A tryptophan in a loop of the target, a thioredoxin family protein from Fusobacteriales, lay at the centre of the site, surrounded by side chains of the starting nanobody.

Target sequence: MLKQLFLDGFSFENFIQISSQEEKGLVKEIQNNIKFSDENLERIKKINKEIFIVTSVETWCPFARVFSTTMNEVAKINNKIKLSFITMGRGTFTSGTILEISEDDFVVPTAIITDETFETKKSFIGYPEVYKNGFKGERLNYFKGEKTELIINEILEKIEELN

Starting nanobody: QVQLVESGGGLVQAGGSLRLSCAASGFLSDVIVMAWYRQAPGKEREWVAAITTEEDSTRYADSVKGRFTISRDNAKNTVYLQMNSLKPEDTAVYYCNVLSLDSGGKLKMYWGQGTQVTVSA

Folding the sequences together gives this model.
Amino acid sequence: MLKQLFLDGFSFENFIQISSQEEKGLVKEIQNNIKFSDENLERIKKINKEIFIVTSVETWCPFARVFSTTMNEVAKINNKIKLSFITMGRGTFTSGTILEISEDDFVVPTAIITDETFETKKSFIGYPEVYKNGFKGERLNYFKGEKTELIINEILEKIEELN
Amino acid sequence: QVQLVESGGGLVQAGGSLRLSCAASGFLSDVIVMAWYRQAPGKEREWVAAITTEEDSTRYADSVKGRFTISRDNAKNTVYLQMNSLKPEDTAVYYCNVLSLDSGGKLKMYWGQGTQVTVSA
């Protein structure tokens, strides 16, 4: 199920092609603001197993835009990280079932992170854990891609926990 | 419980106009985005328009840009879709969608039940 879900998804390039011109501009802004610490750059380069990430997204969602754009830049650094994107409609009944999330609670982005077995899995839902009690004025900075190291840290932690 | 209720759908001739409304019943704490989707018979649901609540920034699918206008009334948690220059290919069930953060800081996604729009040639 999870492997087929990954294979059925679309690429980041296709996700951008269906986006409006304004949304494409927002992606560019995020790309320009993404910074990799030396520590995280090294952590990304050390990944030596194939990692598969299936993410539920929508083009209009600023949370999904920041996450997917950040992950695309990470995947450019190490091609062992493979990305696939699905719509919220598909994700609700597939990724939601896999993660035991009800239809009413399913949101975008929701990512499933797994290895080549497609059996062990970790998840990223919505935004980084540091924001669990609110954004406290940082929401616009987050949407502009100025806080992407928080996303990168959590994804790398989850990838490392697969090993 | 939060419920979204769409209204304003109906039958209209090509070139005509309709205004859709979507009102939330119940309490919504921190609305981030309000959006409209549509689904034509035999097709997948597709995004139409969205508006952010902090900047009132609007986004439109290319197929409706210049003809449709999304707007909102913050005081009533209501989103509108003004549809002008309607075409038969705009025929669909239109759904509103709201992304919010609840009081605990968790993302919540809400859908309405839909309103039918039919555009005759």

All structures and binding outcomes were computational predictions, untested by experiment. Residues are numbered sequentially along each chain, not by an antibody scheme. Each trial modified the incumbent, the best design so far, and its edits were discarded unless stated otherwise.

## Trial 1: positions 30 and 107

For predicted binding, editing binder Asp30 to Asn and Leu107 to Thr was harmful. Asp30 in CDR1 had formed a salt bridge with target Arg139, and Leu107 in CDR3 had rested against target Phe63, Val107 and Tyr127. The variant could not be placed reliably, so lost charge and lost hydrophobic surface both remained possible causes.

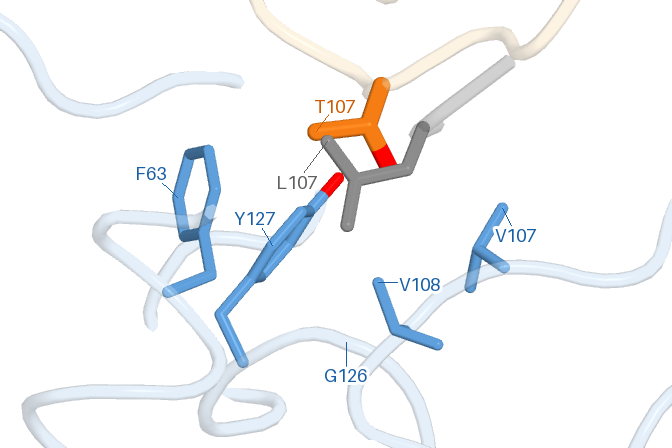
Leu107 to Thr (old side chain gray, new orange), with target Phe63, Val107 and Tyr127 in blue. In every panel, a dashed line is a polar contact in that particular model; the text follows the consensus of the predictions, so the two can differ.

## Trial 2: positions 101 and 107

Once Leu101 to Val and Leu107 to Arg were introduced, the nanobody became a weaker predicted binder. Leu101 in CDR3 had only grazed target Tyr127, Phe135 and Arg139. No dependable complex emerged, plausibly because a charged arginine suited the hydrophobic surroundings of Leu107 poorly.

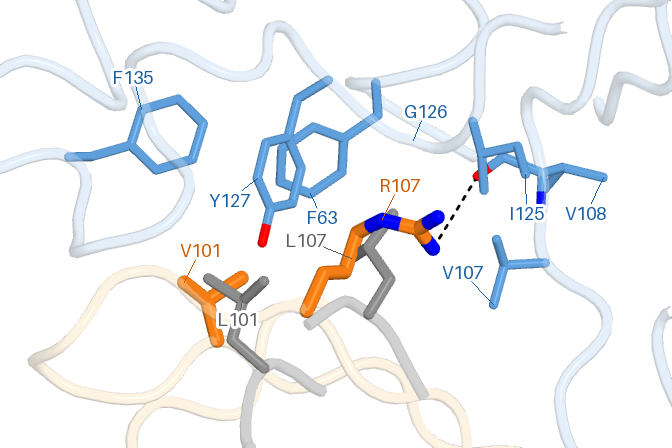
Leu107 to Arg and Leu101 to Val, near target Phe63, Tyr127 and Phe135.

## Trial 3: positions 105 and 108

Against the incumbent, Gly105 to Asn with Lys108 to His was predicted to leave binding essentially unchanged. In CDR3, Asn105 kept the backbone hydrogen bond to target Tyr127, added one to the Tyr131 backbone and met Asn133 and Gly134. His108 brushed target Val107. Binder Leu99 lost contact with target Trp60, perhaps offsetting these additions.

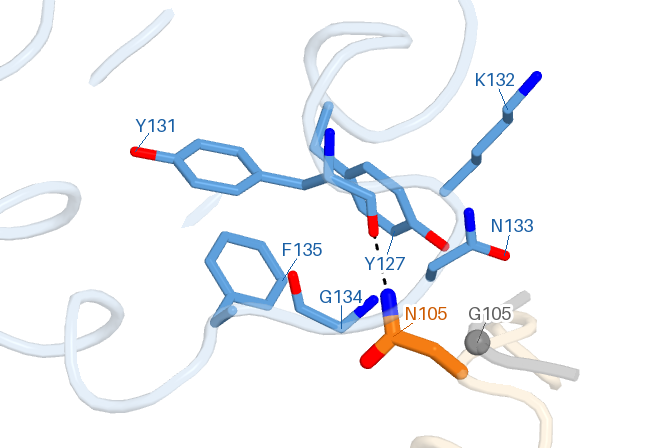
Gly105 to Asn, beside target Tyr127, Tyr131, Asn133 and Gly134.

## Trial 4: positions 30 and 55

Asp30 to Met with Glu55 to Asn probably made no real difference to modelled affinity. Met30 lay against target Arg139 in place of the salt bridge, while CDR2 position 55, previously without a stable partner, hydrogen-bonded to target Glu22. The bridge therefore appeared replaceable.

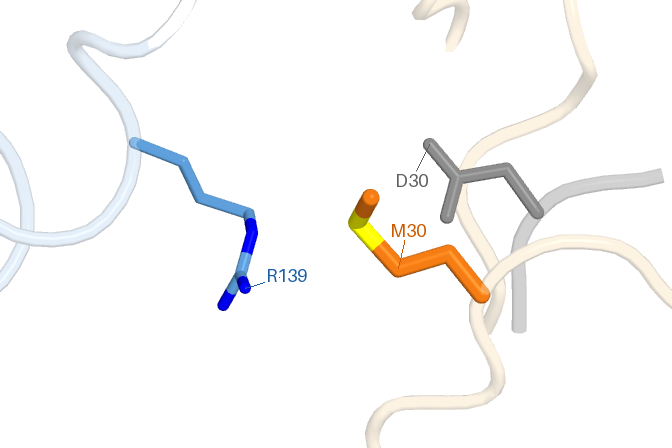
Asp30 to Met, beside target Arg139.

## Trial 5: positions 54 and 59

Glu54 to Asp with Arg59 to Lys, both in CDR2, was computed to be binding-neutral. Position 54 stayed at the fringe of target Leu140. Whereas Arg59 had skimmed target Ser20 and Glu23, Lys59 formed a salt bridge with Glu23 and a hydrogen bond to the target Ile18 backbone. Competition from water may have limited their value.

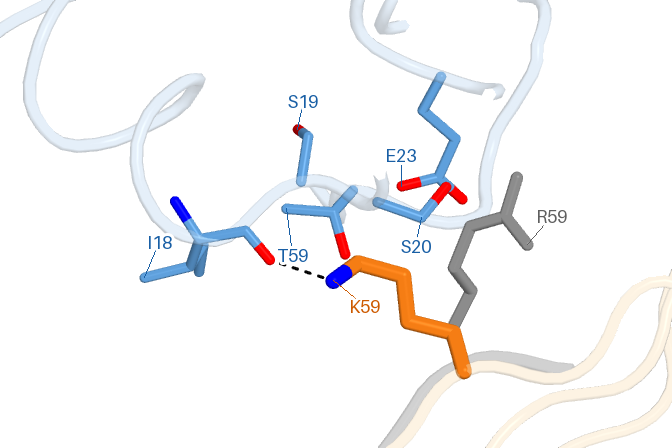
Arg59 to Lys near target Ile18 and Glu23, with the old binder superposed on the new pose.

## Trial 6: positions 58 and 107

For predicted binding, Thr58 to Ile with Leu107 to Val was harmful. Thr58 in CDR2 had lacked a stable contact, and the variant gave no trustworthy pose. Threonine, arginine and valine at binder position 107 had all accompanied losses, suggesting that the target's Phe63 patch needed both the reach and the hydrophobicity of leucine, although none was tested alone.

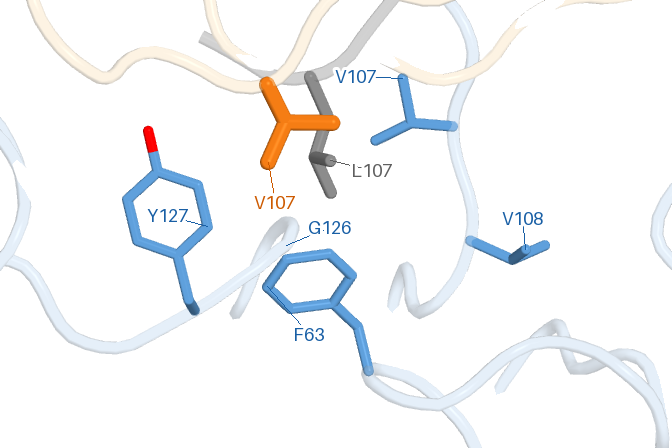
Leu107 to Val, near target Phe63, Val107 and Tyr127.

## Trial 7: positions 99 and 108

With Leu99 to Phe and Lys108 to Arg, the nanobody became a far tighter predicted binder, and both CDR3 edits were kept. Leu99 had contacted target Trp60, whereas Phe99 also reached Cys61 and Phe63. Position 108 had no lasting contact before or after, so the larger ring, bridging two target aromatics, was the likelier contributor.

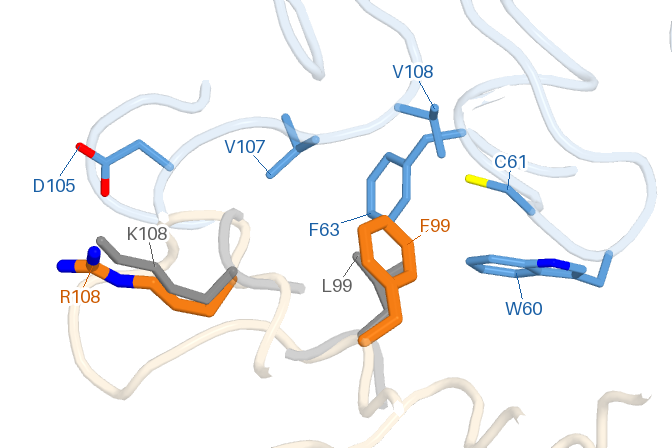
Leu99 to Phe and Lys108 to Arg, with target Trp60, Cys61 and Phe63.

## Trial 8: positions 33 and 54

Against the incumbent, Val33 to Ala with Glu54 to Asp was predicted to give a better binder, and both were carried forward. CDR1 position 33 still touched target Trp60, and neither acid at position 54 engaged the target consistently. The contacts did not explain the gain.

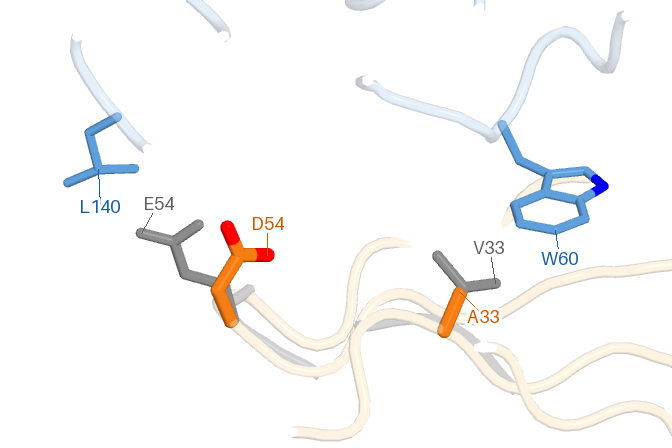
Val33 to Ala and Glu54 to Asp, with target Trp60 and Leu140.

## Trial 9: positions 97 and 99

Asn97 to Asp with Phe99 to Ser brought a large loss in modelled affinity. Ser99 scarcely reached target Trp60 and gave up Cys61 and Phe63, while CDR3 position 97 stayed marginal to target Trp60 and Met88. Removing the ring was the simplest explanation, though the added charge may have contributed. Binder Tyr37 also lost its hydrogen bond to Trp60.

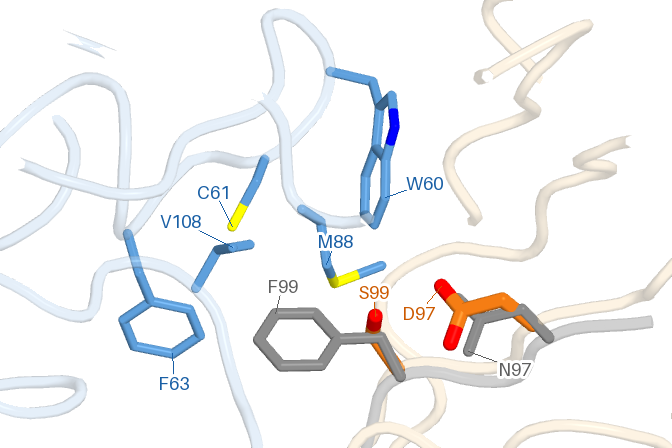
Phe99 to Ser and Asn97 to Asp, near target Trp60, Phe63 and Met88.

## Trial 10: positions 32 and 101

Ile32 to Val with Leu101 to Ile was a loss for predicted binding. The shorter Val32 in CDR1 retained target Pro62 but no longer reached Phe63. Ile101 kept its contact with target Arg139 and picked up Phe63, which apparently did not compensate.

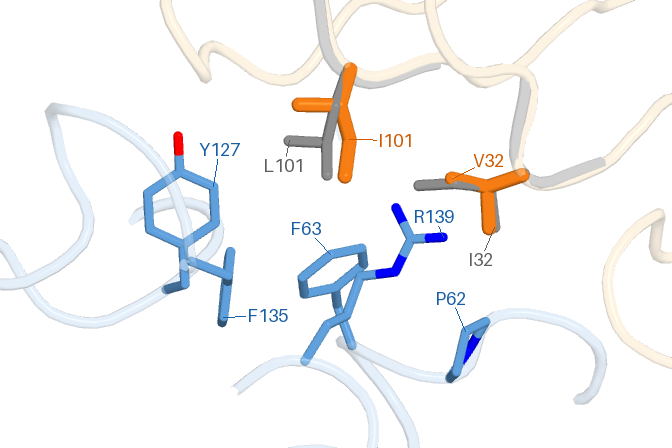
Leu101 to Ile and Ile32 to Val, near target Pro62, Phe63 and Arg139.

## Trial 11: positions 52 and 105

For predicted binding, Thr52 to Ile with Gly105 to Asn was beneficial, and this variant became the incumbent. Ile52 in CDR2 settled against target Trp60, which threonine had only grazed. Asn105 added hydrogen bonds to target Tyr127 and the Tyr131 backbone, and lay along Asn133 and Gly134. Elsewhere, binder Asp54 gained a salt bridge with target Arg139, while Leu101 shifted from Arg139 to target Phe135. Asn105 had been part of a neutral pair in trial 3, so Ile52 or the altered background may have been decisive.

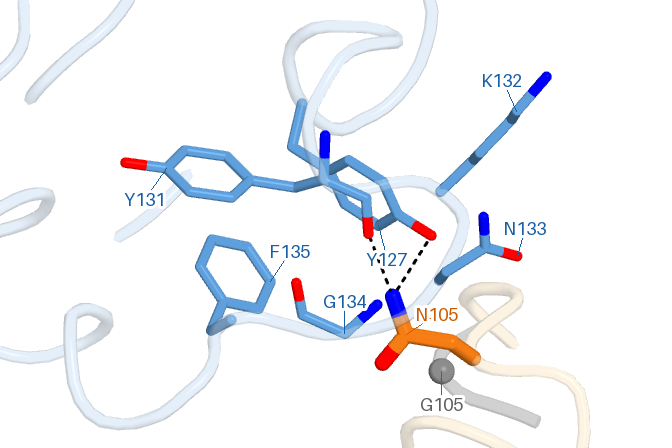
Gly105 to Asn, with target Tyr127 and Tyr131 through Phe135.

## Trial 12: positions 54 and 109

Once Asp54 to Leu and Met109 to Phe were introduced, predicted binding weakened. Leu54 gave up the salt bridge with target Arg139 and the contact with Leu140. Phe109 in CDR3 kept target Met88 and Val107 and added Trp60 and Val108, so the lost charge pairing may have outweighed the broader packing.

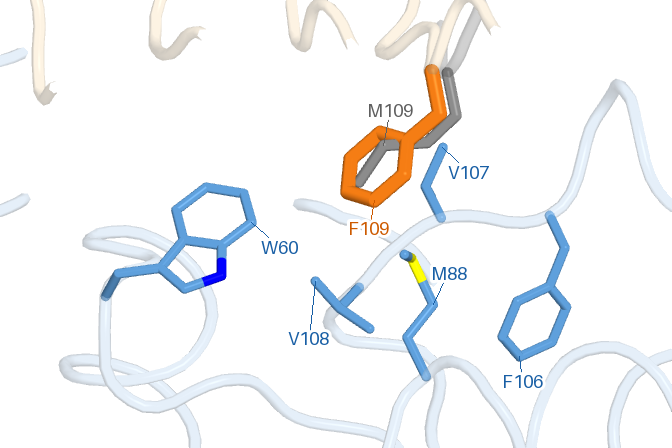
Met109 to Phe, near target Trp60, Met88, Val107 and Val108.

## Trial 13: positions 50 and 54

Against the incumbent, Ala50 to Tyr with Asp54 to Glu was predicted to leave a far poorer binder. Tyr50 in CDR2 still met target Trp60 and gained a hydrogen bond to Glu23, but its bulk plausibly crowded the tryptophan. Glu54 preserved the bridge to target Arg139 while losing Leu140.

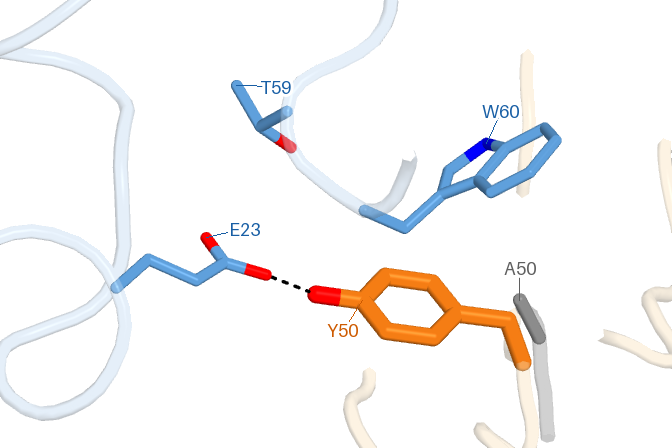
Ala50 to Tyr, near target Glu23, Thr59 and Trp60.

## Trial 14: positions 30 and 97

Asp30 to Tyr with Asn97 to Ser probably had no real effect on modelled affinity. Tyr30 replaced the salt bridge to target Arg139 with a hydrogen bond and packing, again suggesting a tolerant position. Ser97 lost only a glancing contact with target Met88.

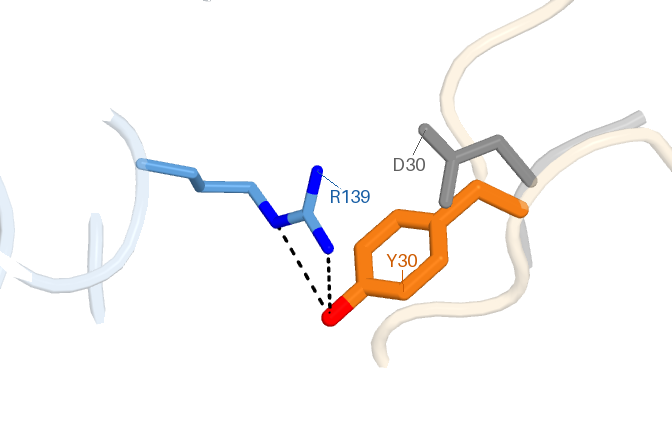
Asp30 to Tyr, beside target Arg139.

## Trial 15: positions 55 and 59

Glu55 to Ile with Arg59 to Lys was a loss for predicted binding. Ile55 removed a like-charge approach to target Glu22, but also a salt bridge with Arg65. Lys59 kept target Glu23 and hydrogen-bonded to target Thr59, yet lacked arginine's contacts with Glu22 and Trp60. Lysine had been tolerated in trial 5, when Arg59 was less engaged, so either edit could have been responsible.

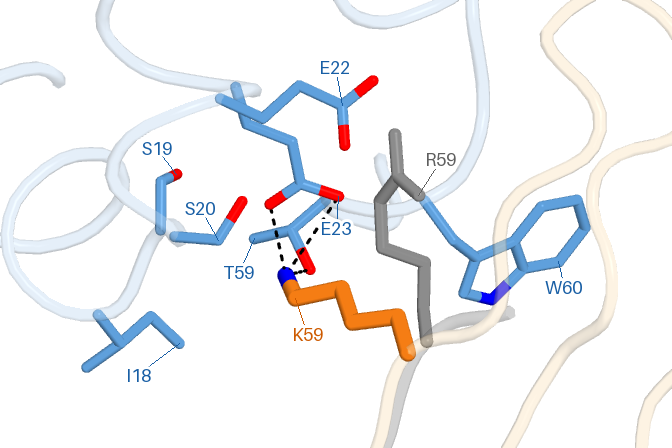
Arg59 to Lys, near target Glu22, Glu23, Thr59 and Trp60.

## Trial 16: positions 50 and 105

For predicted binding, Ala50 to Leu with Asn105 to Phe was very harmful. Phe105 retained the backbone bond and packing but lost asparagine's side-chain hydrogen bonds to target Tyr127 and Tyr131. Leu50 still touched target Trp60, while binder Tyr37 lost its hold on target Glu58. Tyr37 had also lost packing there in trial 13, hinting that bulk at position 50 disturbed the fit.

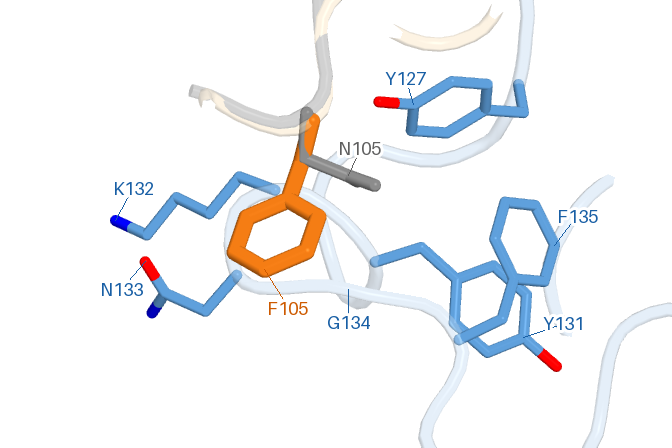
Asn105 to Phe, beside target Tyr127, Tyr131, Asn133 and Gly134.

## The resulting design

The best design came from trial 11 and was predicted to bind far better than the start. It carried Val33 to Ala, Thr52 to Ile, Glu54 to Asp, Leu99 to Phe, Gly105 to Asn and Lys108 to Arg.

Final nanobody: QVQLVESGGGLVQAGGSLRLSCAASGFLSDVIAMAWYRQAPGKEREWVAAIITDEDSTRYADSVKGRFTISRDNAKNTVYLQMNSLKPEDTAVYYCNVFSLDSGNKLRMYWGQGTQVTVSA

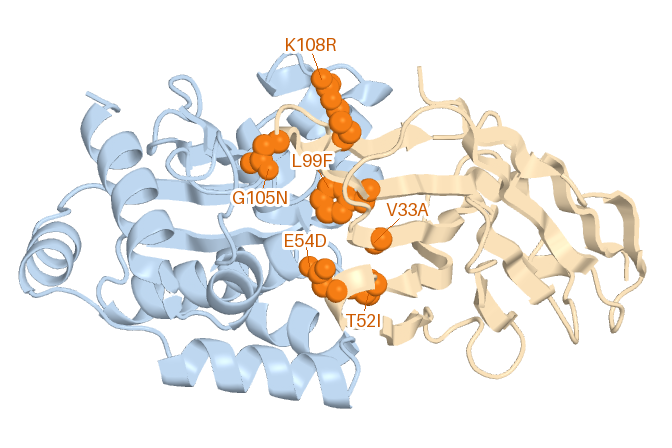
The final complex, with the target pale blue, the binder pale orange and side chains differing from the start as orange spheres.

The predictions favored a close hydrophobic enclosure for target Trp60: an aromatic ring at binder position 99, isoleucine at 52 and small residues at 33 and 50, alongside framework Tyr37 and Trp47. Binder Ile32 and Leu107 covered the target's Phe63 patch, and Met109 and Trp111 covered its Met88.

Around this core they favored polar partners: binder Asn105 for target Tyr127 and Tyr131, Asp54 for target Arg139, Glu55 for target Arg65, and Arg59 for target Glu22 and Glu23. Binder position 30 tolerated varied side chains. Although paired edits left individual contributions uncertain, the predictions argued against bulk at binder position 50, shortening 32 or 99, replacing Leu107, and trading the polar residues at 54, 55 or 105 for hydrophobic ones.